The target was a dienelactone hydrolase from Paracoccaceae, possibly a single domain of the protein. The binder was a minibinder of 65 residues.

Target sequence: MAHILLFHSVLGLRPVEHGLADKWRAAGHKVTLPDLFDGRTAETYDDGFAILRDITLDEVSARALKGAGEVPTDSVLAGVSMGAGMASRAWETLPEAKGILFLAGPAPWVSHAAGTPVQMHAAKPEPFDEESVFEDWEADNPGARLDVFRYEDVGHYFLDESLPDYGAEADRLCRERCLAFLSAL

Starting binder sequence: MLPMRIRIDYNGKRIEILFSRDGFYRLKIFDEDDDKILFRKWLTEDQAEFFLSFFKGHDITIIDE

The site on the target combined a hydrophobic patch (Phe49, Leu52, Leu57), loops around Ser81 and Pro108, and an acidic stretch from Asp129 to Asp140. All structures and binding outcomes came from computational prediction, and none was measured experimentally.

## Variant 1

Asp22Asn and Phe24Ile altered the starting binder, whose loop residue Asp22 grazed the target's loops while Phe24, on strand 3, lay against target Gly85, Arg89 and Pro108. The pair was predicted to disfavor binding strongly. No reliable pose emerged; losing the aromatic ring may have mattered, but neither replacement was isolated.

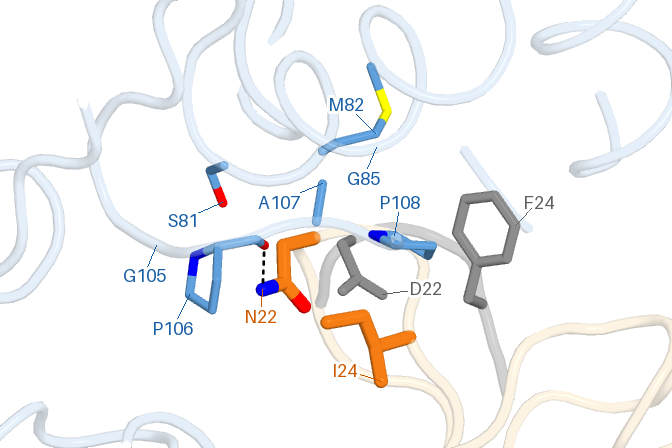
Asp22Asn and Phe24Ile near target Gly85, Pro106 and Pro108, with old side chains gray, new ones orange and target residues blue. Dashes in these pictures mark polar contacts in a single prediction; the text goes by what most predictions agree on, which may be fewer bonds.

## Variant 2

Tyr25Lys replaced a strand 3 residue that brushed target Leu57, and Glu45Met removed a helix charge near the like-charged target Asp58. This binder was expected to bind far less avidly than the starting design. It could not be placed with confidence, and the slight original contacts did not explain why.

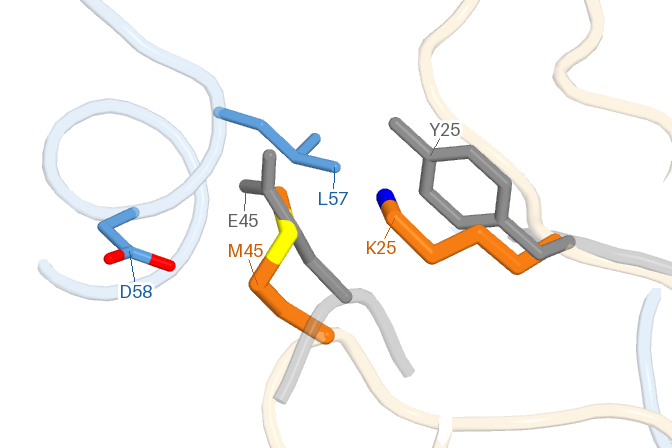
Glu45Met and Tyr25Lys, laid onto the earlier pose, near target Leu57 and Asp58.

## Variant 3

Arg40Tyr replaced a strand 4 residue that rested on target Asp136 and formed a salt bridge with Asp140. In the model, this disfavored complex formation. Tyrosine reached target Val133 instead, while binder Arg26 lost that contact. A neutral ring was probably a poor substitute for a cation beside these carboxylates.

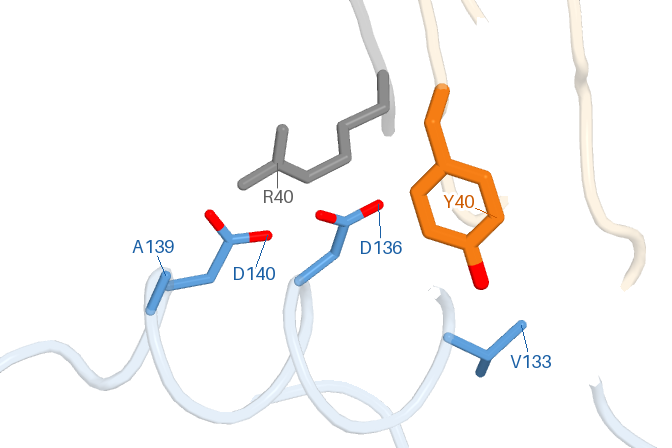
Arg40Tyr with target Val133, Asp136 and Asp140.

## Variant 4

Arg21Met was combined with Glu45Leu, again near target Asp58. Arg21, in a loop, had formed a salt bridge with target Asp129 and hydrogen bonds to the backbone of Ser81 and Pro106. The pair was predicted to be about binding-neutral and was not kept. Met21 nestled against target Tyr45, Phe49, Phe128 and His156, while Leu45 made little contact. Aromatic packing may have offset the lost polar interactions.

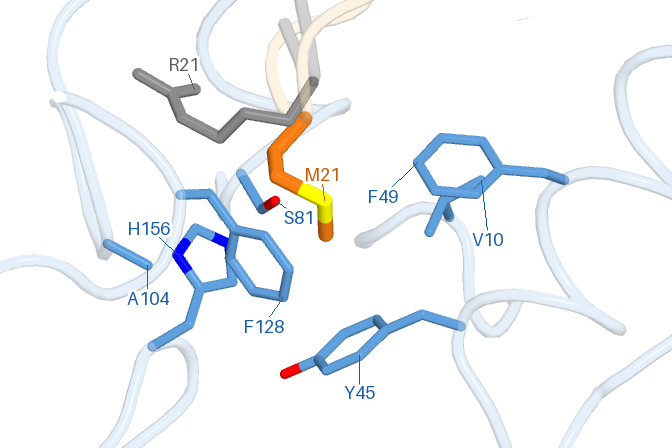
Arg21Met with target Tyr45, Phe49, Phe128 and His156.

## Variant 5

Leu18Lys changed a strand 2 residue with no persistent target contact. The resulting binder was expected to bind more avidly than the starting design and became the best design so far. Lysine made no persistent contact either, so the contacts did not explain the gain, although positive charge might have suited the target's acidic stretch.

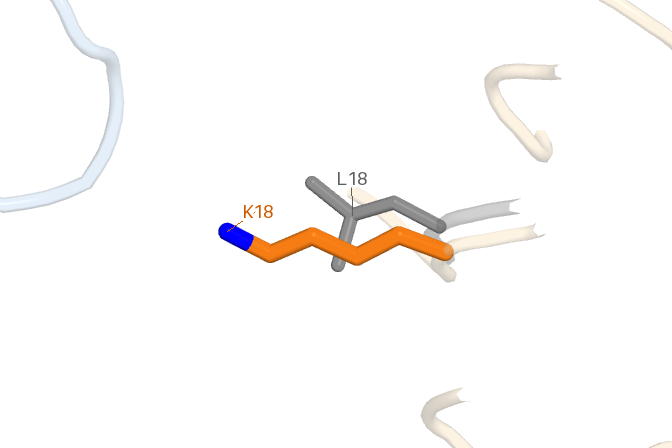
Leu18Lys, with no target residue close enough to be drawn.

## Variant 6

Phe19Ile replaced a strand 2 ring lying on target Phe49 and Leu52, and Lys28His changed a strand 3 residue at the fringe of target Glu130 and Ser132. Relative to the best design so far, modelled complex formation was strongly disfavored. Ile19 only skimmed its partners and His28 had none. Shorter reach, lost charge or both may have been responsible.

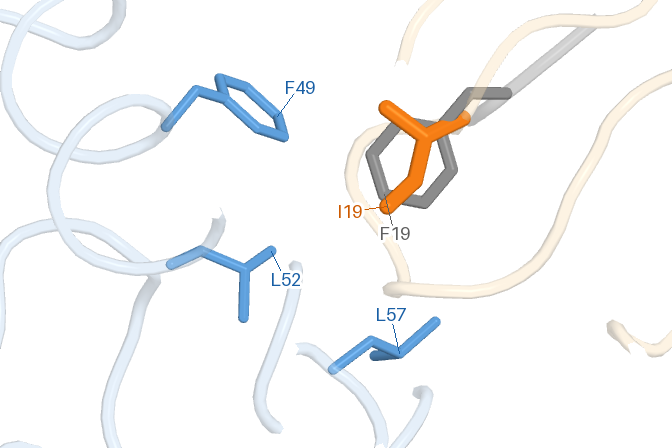
Phe19Ile with target Phe49, Leu52 and Leu57.

## Variant 7

Phe19Leu replaced the same ring, while Arg21Met again removed the salt bridge to target Asp129. Applied to the best design so far, the pair was predicted to favor binding, and both were carried forward. Leu19, Met21 and binder Met4 all met target Phe49, and Met21 regained the aromatic neighbors seen in variant 4. This hydrophobic cluster plausibly outweighed binder Arg40's lost contacts with target Asp136 and Asp140.

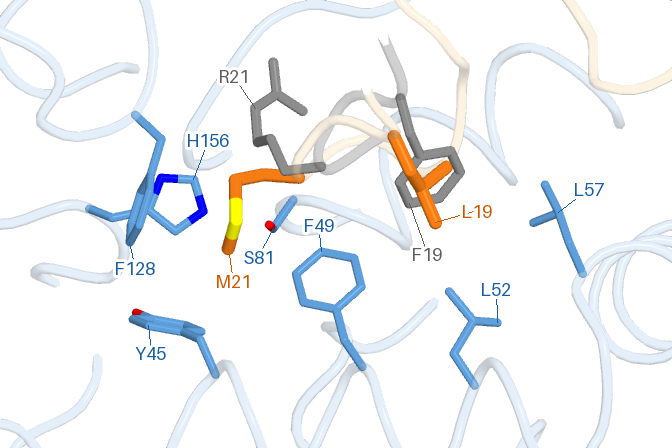
Arg21Met and Phe19Leu with target Tyr45, Phe49, Phe128 and His156.

## Variant 8

Asp22Asn was paired with Arg26Tyr. Asp22 had made a backbone hydrogen bond with target Gly85, and Arg26, on strand 3, a salt bridge with target Asp129. The binder was expected to bind more avidly, and it became the best design so far. Asn22 hydrogen-bonded to the backbone of target Pro106, Tyr26 covered Val133, and binder Arg40 recovered its acidic partners. An amide can donate a hydrogen bond where a carboxylate cannot, but credit could not be assigned to either replacement. In hindsight, Phe24Ile was the likelier liability in variant 1.

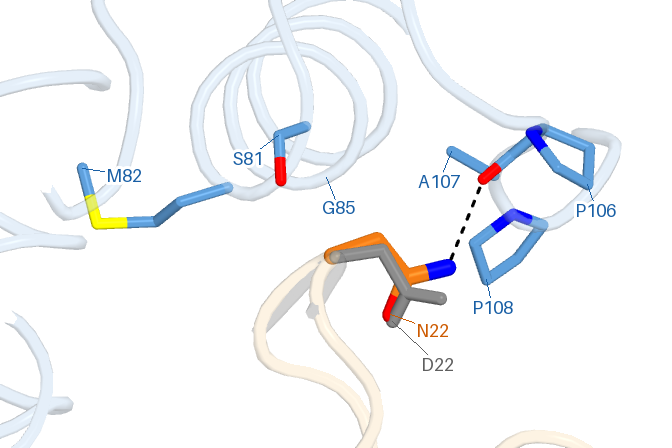
Asp22Asn with target Gly85, Pro106 and Pro108.

## Variant 9

Ser20Met enlarged a strand 2 residue that grazed target Phe49, and Glu65Asn changed the C-terminal residue, which had no lasting contact. Predicted complex formation was essentially unaffected, and neither was kept. Met20 reached target Asp129 and Val133, and the Asn65 backbone bonded to Arg53, apparently to little net benefit.

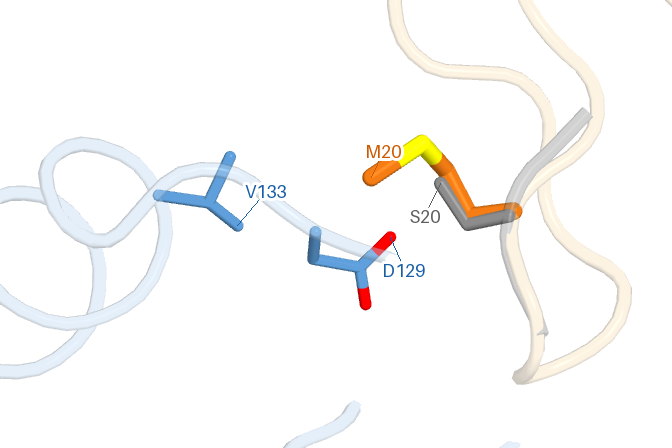
Ser20Met with target Asp129 and Val133.

## Variant 10

Met4Leu replaced a loop residue resting on target Phe49, and Gly23Glu added a side chain on strand 3, where glycine had brushed target Leu57. Together they were predicted to disfavor binding. Leu4 lost Phe49, while Glu23 pressed against target Leu52, Leu57 and Met82. Either the lost packing or a carboxylate in nonpolar surroundings could have been costly.

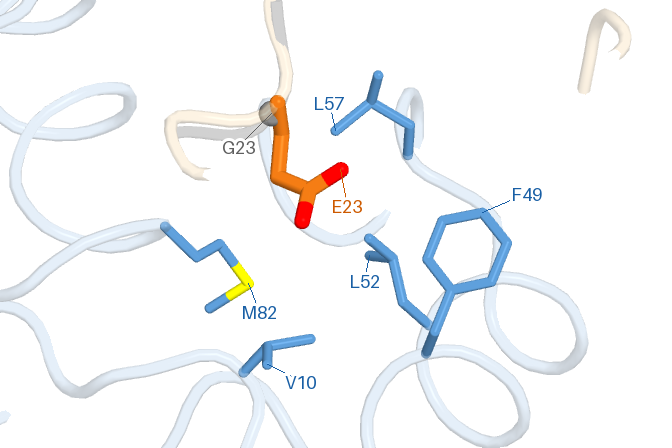
Gly23Glu with target Leu52, Leu57 and Met82.

## Variant 11

Met4Trp and Leu19Val replaced binder residues that both lay on target Phe49. This binder was expected to bind less avidly than the best design so far. Trp4 merely grazed target Asp46, and Val19 hardly reached Phe49, suggesting that the cluster had loosened. Like isoleucine earlier, β-branched valine made poor contact from position 19.

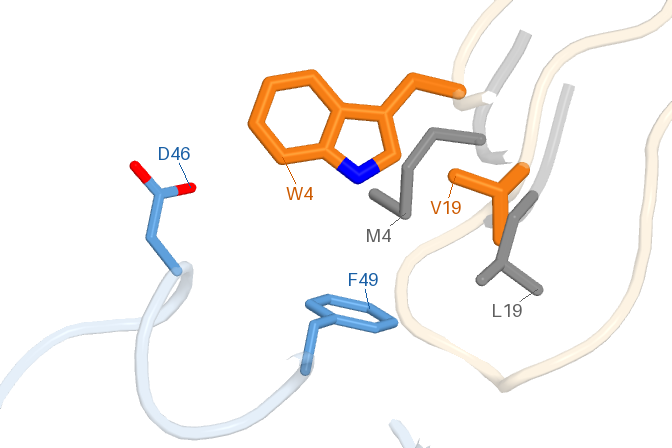
Met4Trp and Leu19Val with target Asp46 and Phe49.

## Variant 12

Gly23Ala added only a methyl group at the position beside target Leu57. Modelled complex formation was about unchanged, and glycine was retained. The Ala23 backbone hydrogen-bonded to target Arg89, and there was apparently room for a small, neutral side chain.

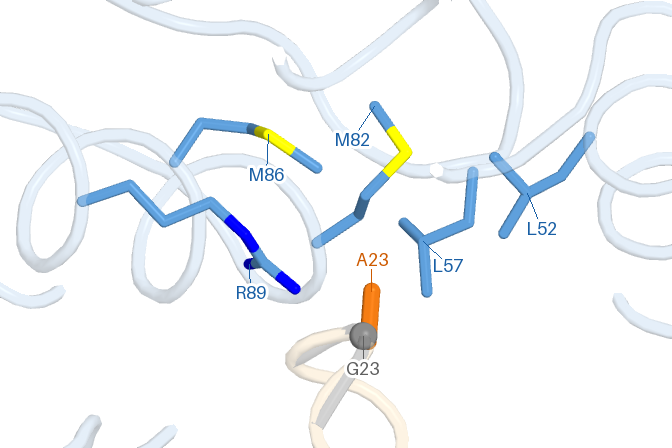
Gly23Ala with target Leu57, Met82 and Arg89.

## Variant 13

Ser20Met, at the edge of target Phe49, was combined with Glu49Asp, at a binder helix position without steady contact. The pair was predicted to be roughly binding-neutral and was not adopted. Met20 again met target Asp129 and Val133, and binder Asp49 stayed clear, supporting the view that extra packing from position 20 added little.

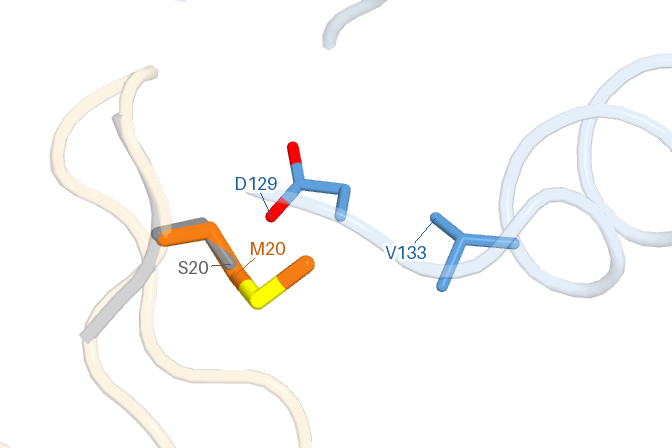
Ser20Met beside target Asp129 and Val133.

## Variant 14

Phe24Leu replaced the ring against target Gly85, Arg89 and Pro108, and Glu45Trp replaced the helix charge near target Asp58. The binder was expected to bind less avidly than the best design so far. Leu24 kept only Pro108. Trp45 settled on target Leu52, Arg53 and Leu57, while binder Met1 lost those leucines and Met4 lost Phe49. The smaller residue at 24, displacement of the N-terminus by tryptophan, or both may have contributed.

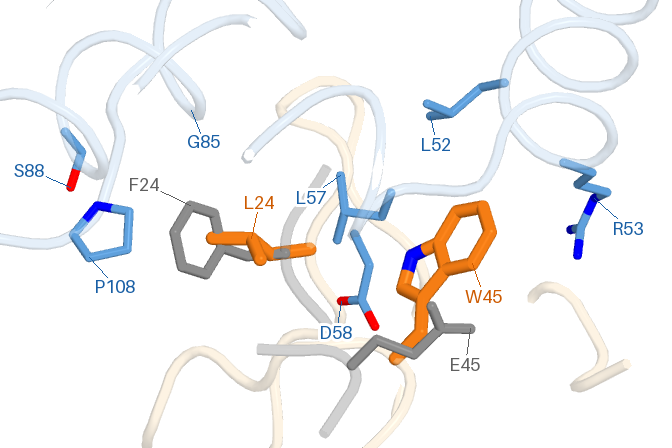
Phe24Leu and Glu45Trp with target Leu52, Arg53, Leu57 and Pro108.

## Variant 15

Leu19Met changed a residue lying on target Phe49, and Asp46Arg reversed a binder helix charge near target Asp58. Predicted complex formation remained about the same, and neither was kept. Met19 preserved the Phe49 contact, whereas Arg46 scarcely reached Asp58, suggesting that this repulsion had cost little.

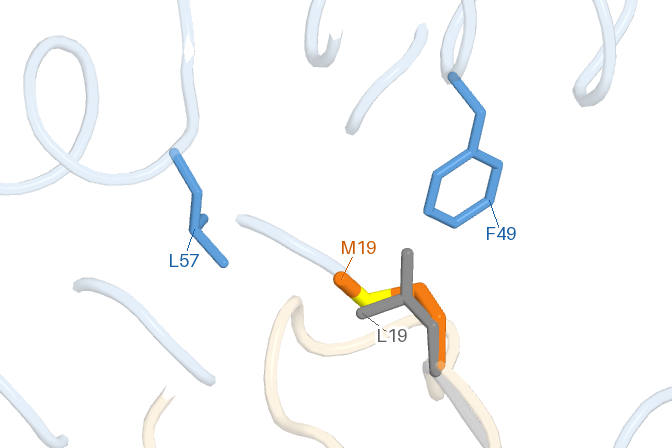
Leu19Met with target Phe49 and Leu57.

## Variant 16

Ser53Glu, in the binder's helix, and Asp64Glu, near its C-terminus, changed residues without lasting target contacts. They were predicted to be about binding-neutral and were not retained. Both stayed away from the interface, which probably explained the result.

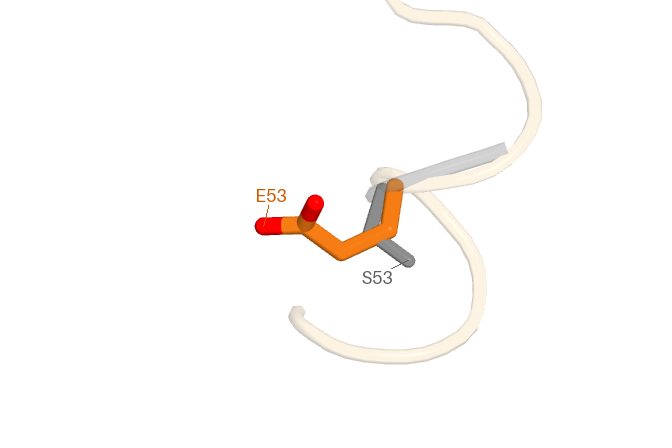
Ser53Glu, with no target residue near enough to be drawn.

## Best design and target preferences

The best design overall was variant 8, carrying Leu18Lys, Phe19Leu, Arg21Met, Asp22Asn and Arg26Tyr. It had a confidently modelled interface and was predicted to bind far better than the starting design.

Final binder sequence: MLPMRIRIDYNGKRIEIKLSMNGFYYLKIFDEDDDKILFRKWLTEDQAEFFLSFFKGHDITIIDE

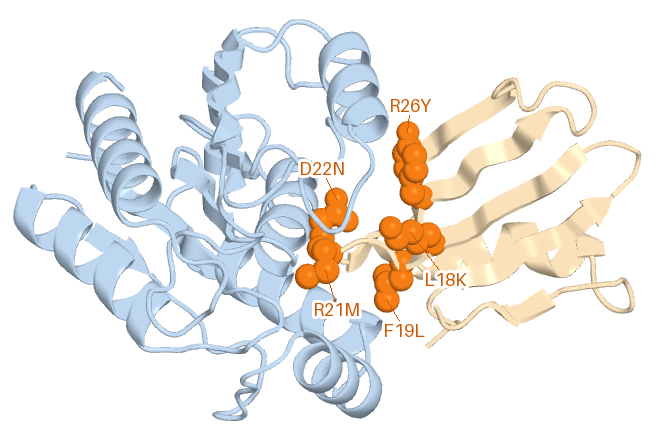
The final complex, with the target pale blue, the binder pale orange and side chains that differ from the start as orange spheres.

The predictions favored a hydrophobic cluster around target Phe49, built from binder Met4, leucine or methionine at 19, and Met21, which also reached target Tyr45, Phe128 and His156. Binder Met1 covered target Leu52 and Leu57. Near the target's Pro106 and Pro108, the favored design placed a hydrogen-bond donor at 22 and an aromatic ring at 24, with Tyr26 and Trp42 on target Val133. Along the acidic stretch it presented cations: Lys18 at the backbone of target Phe128, Lys28 at Glu130, and Arg40 at Asp136 and Asp140.

The predictions argued against tyrosine at binder position 40. Less certainly, because these changes came in pairs, they disfavored β-branched residues at 19, aliphatic residues at 24, glutamate at 23, tryptophan at 45, and replacement of Met4, Tyr25 or Lys28. No variant that removed a negative charge near target Asp58 brought a predicted gain.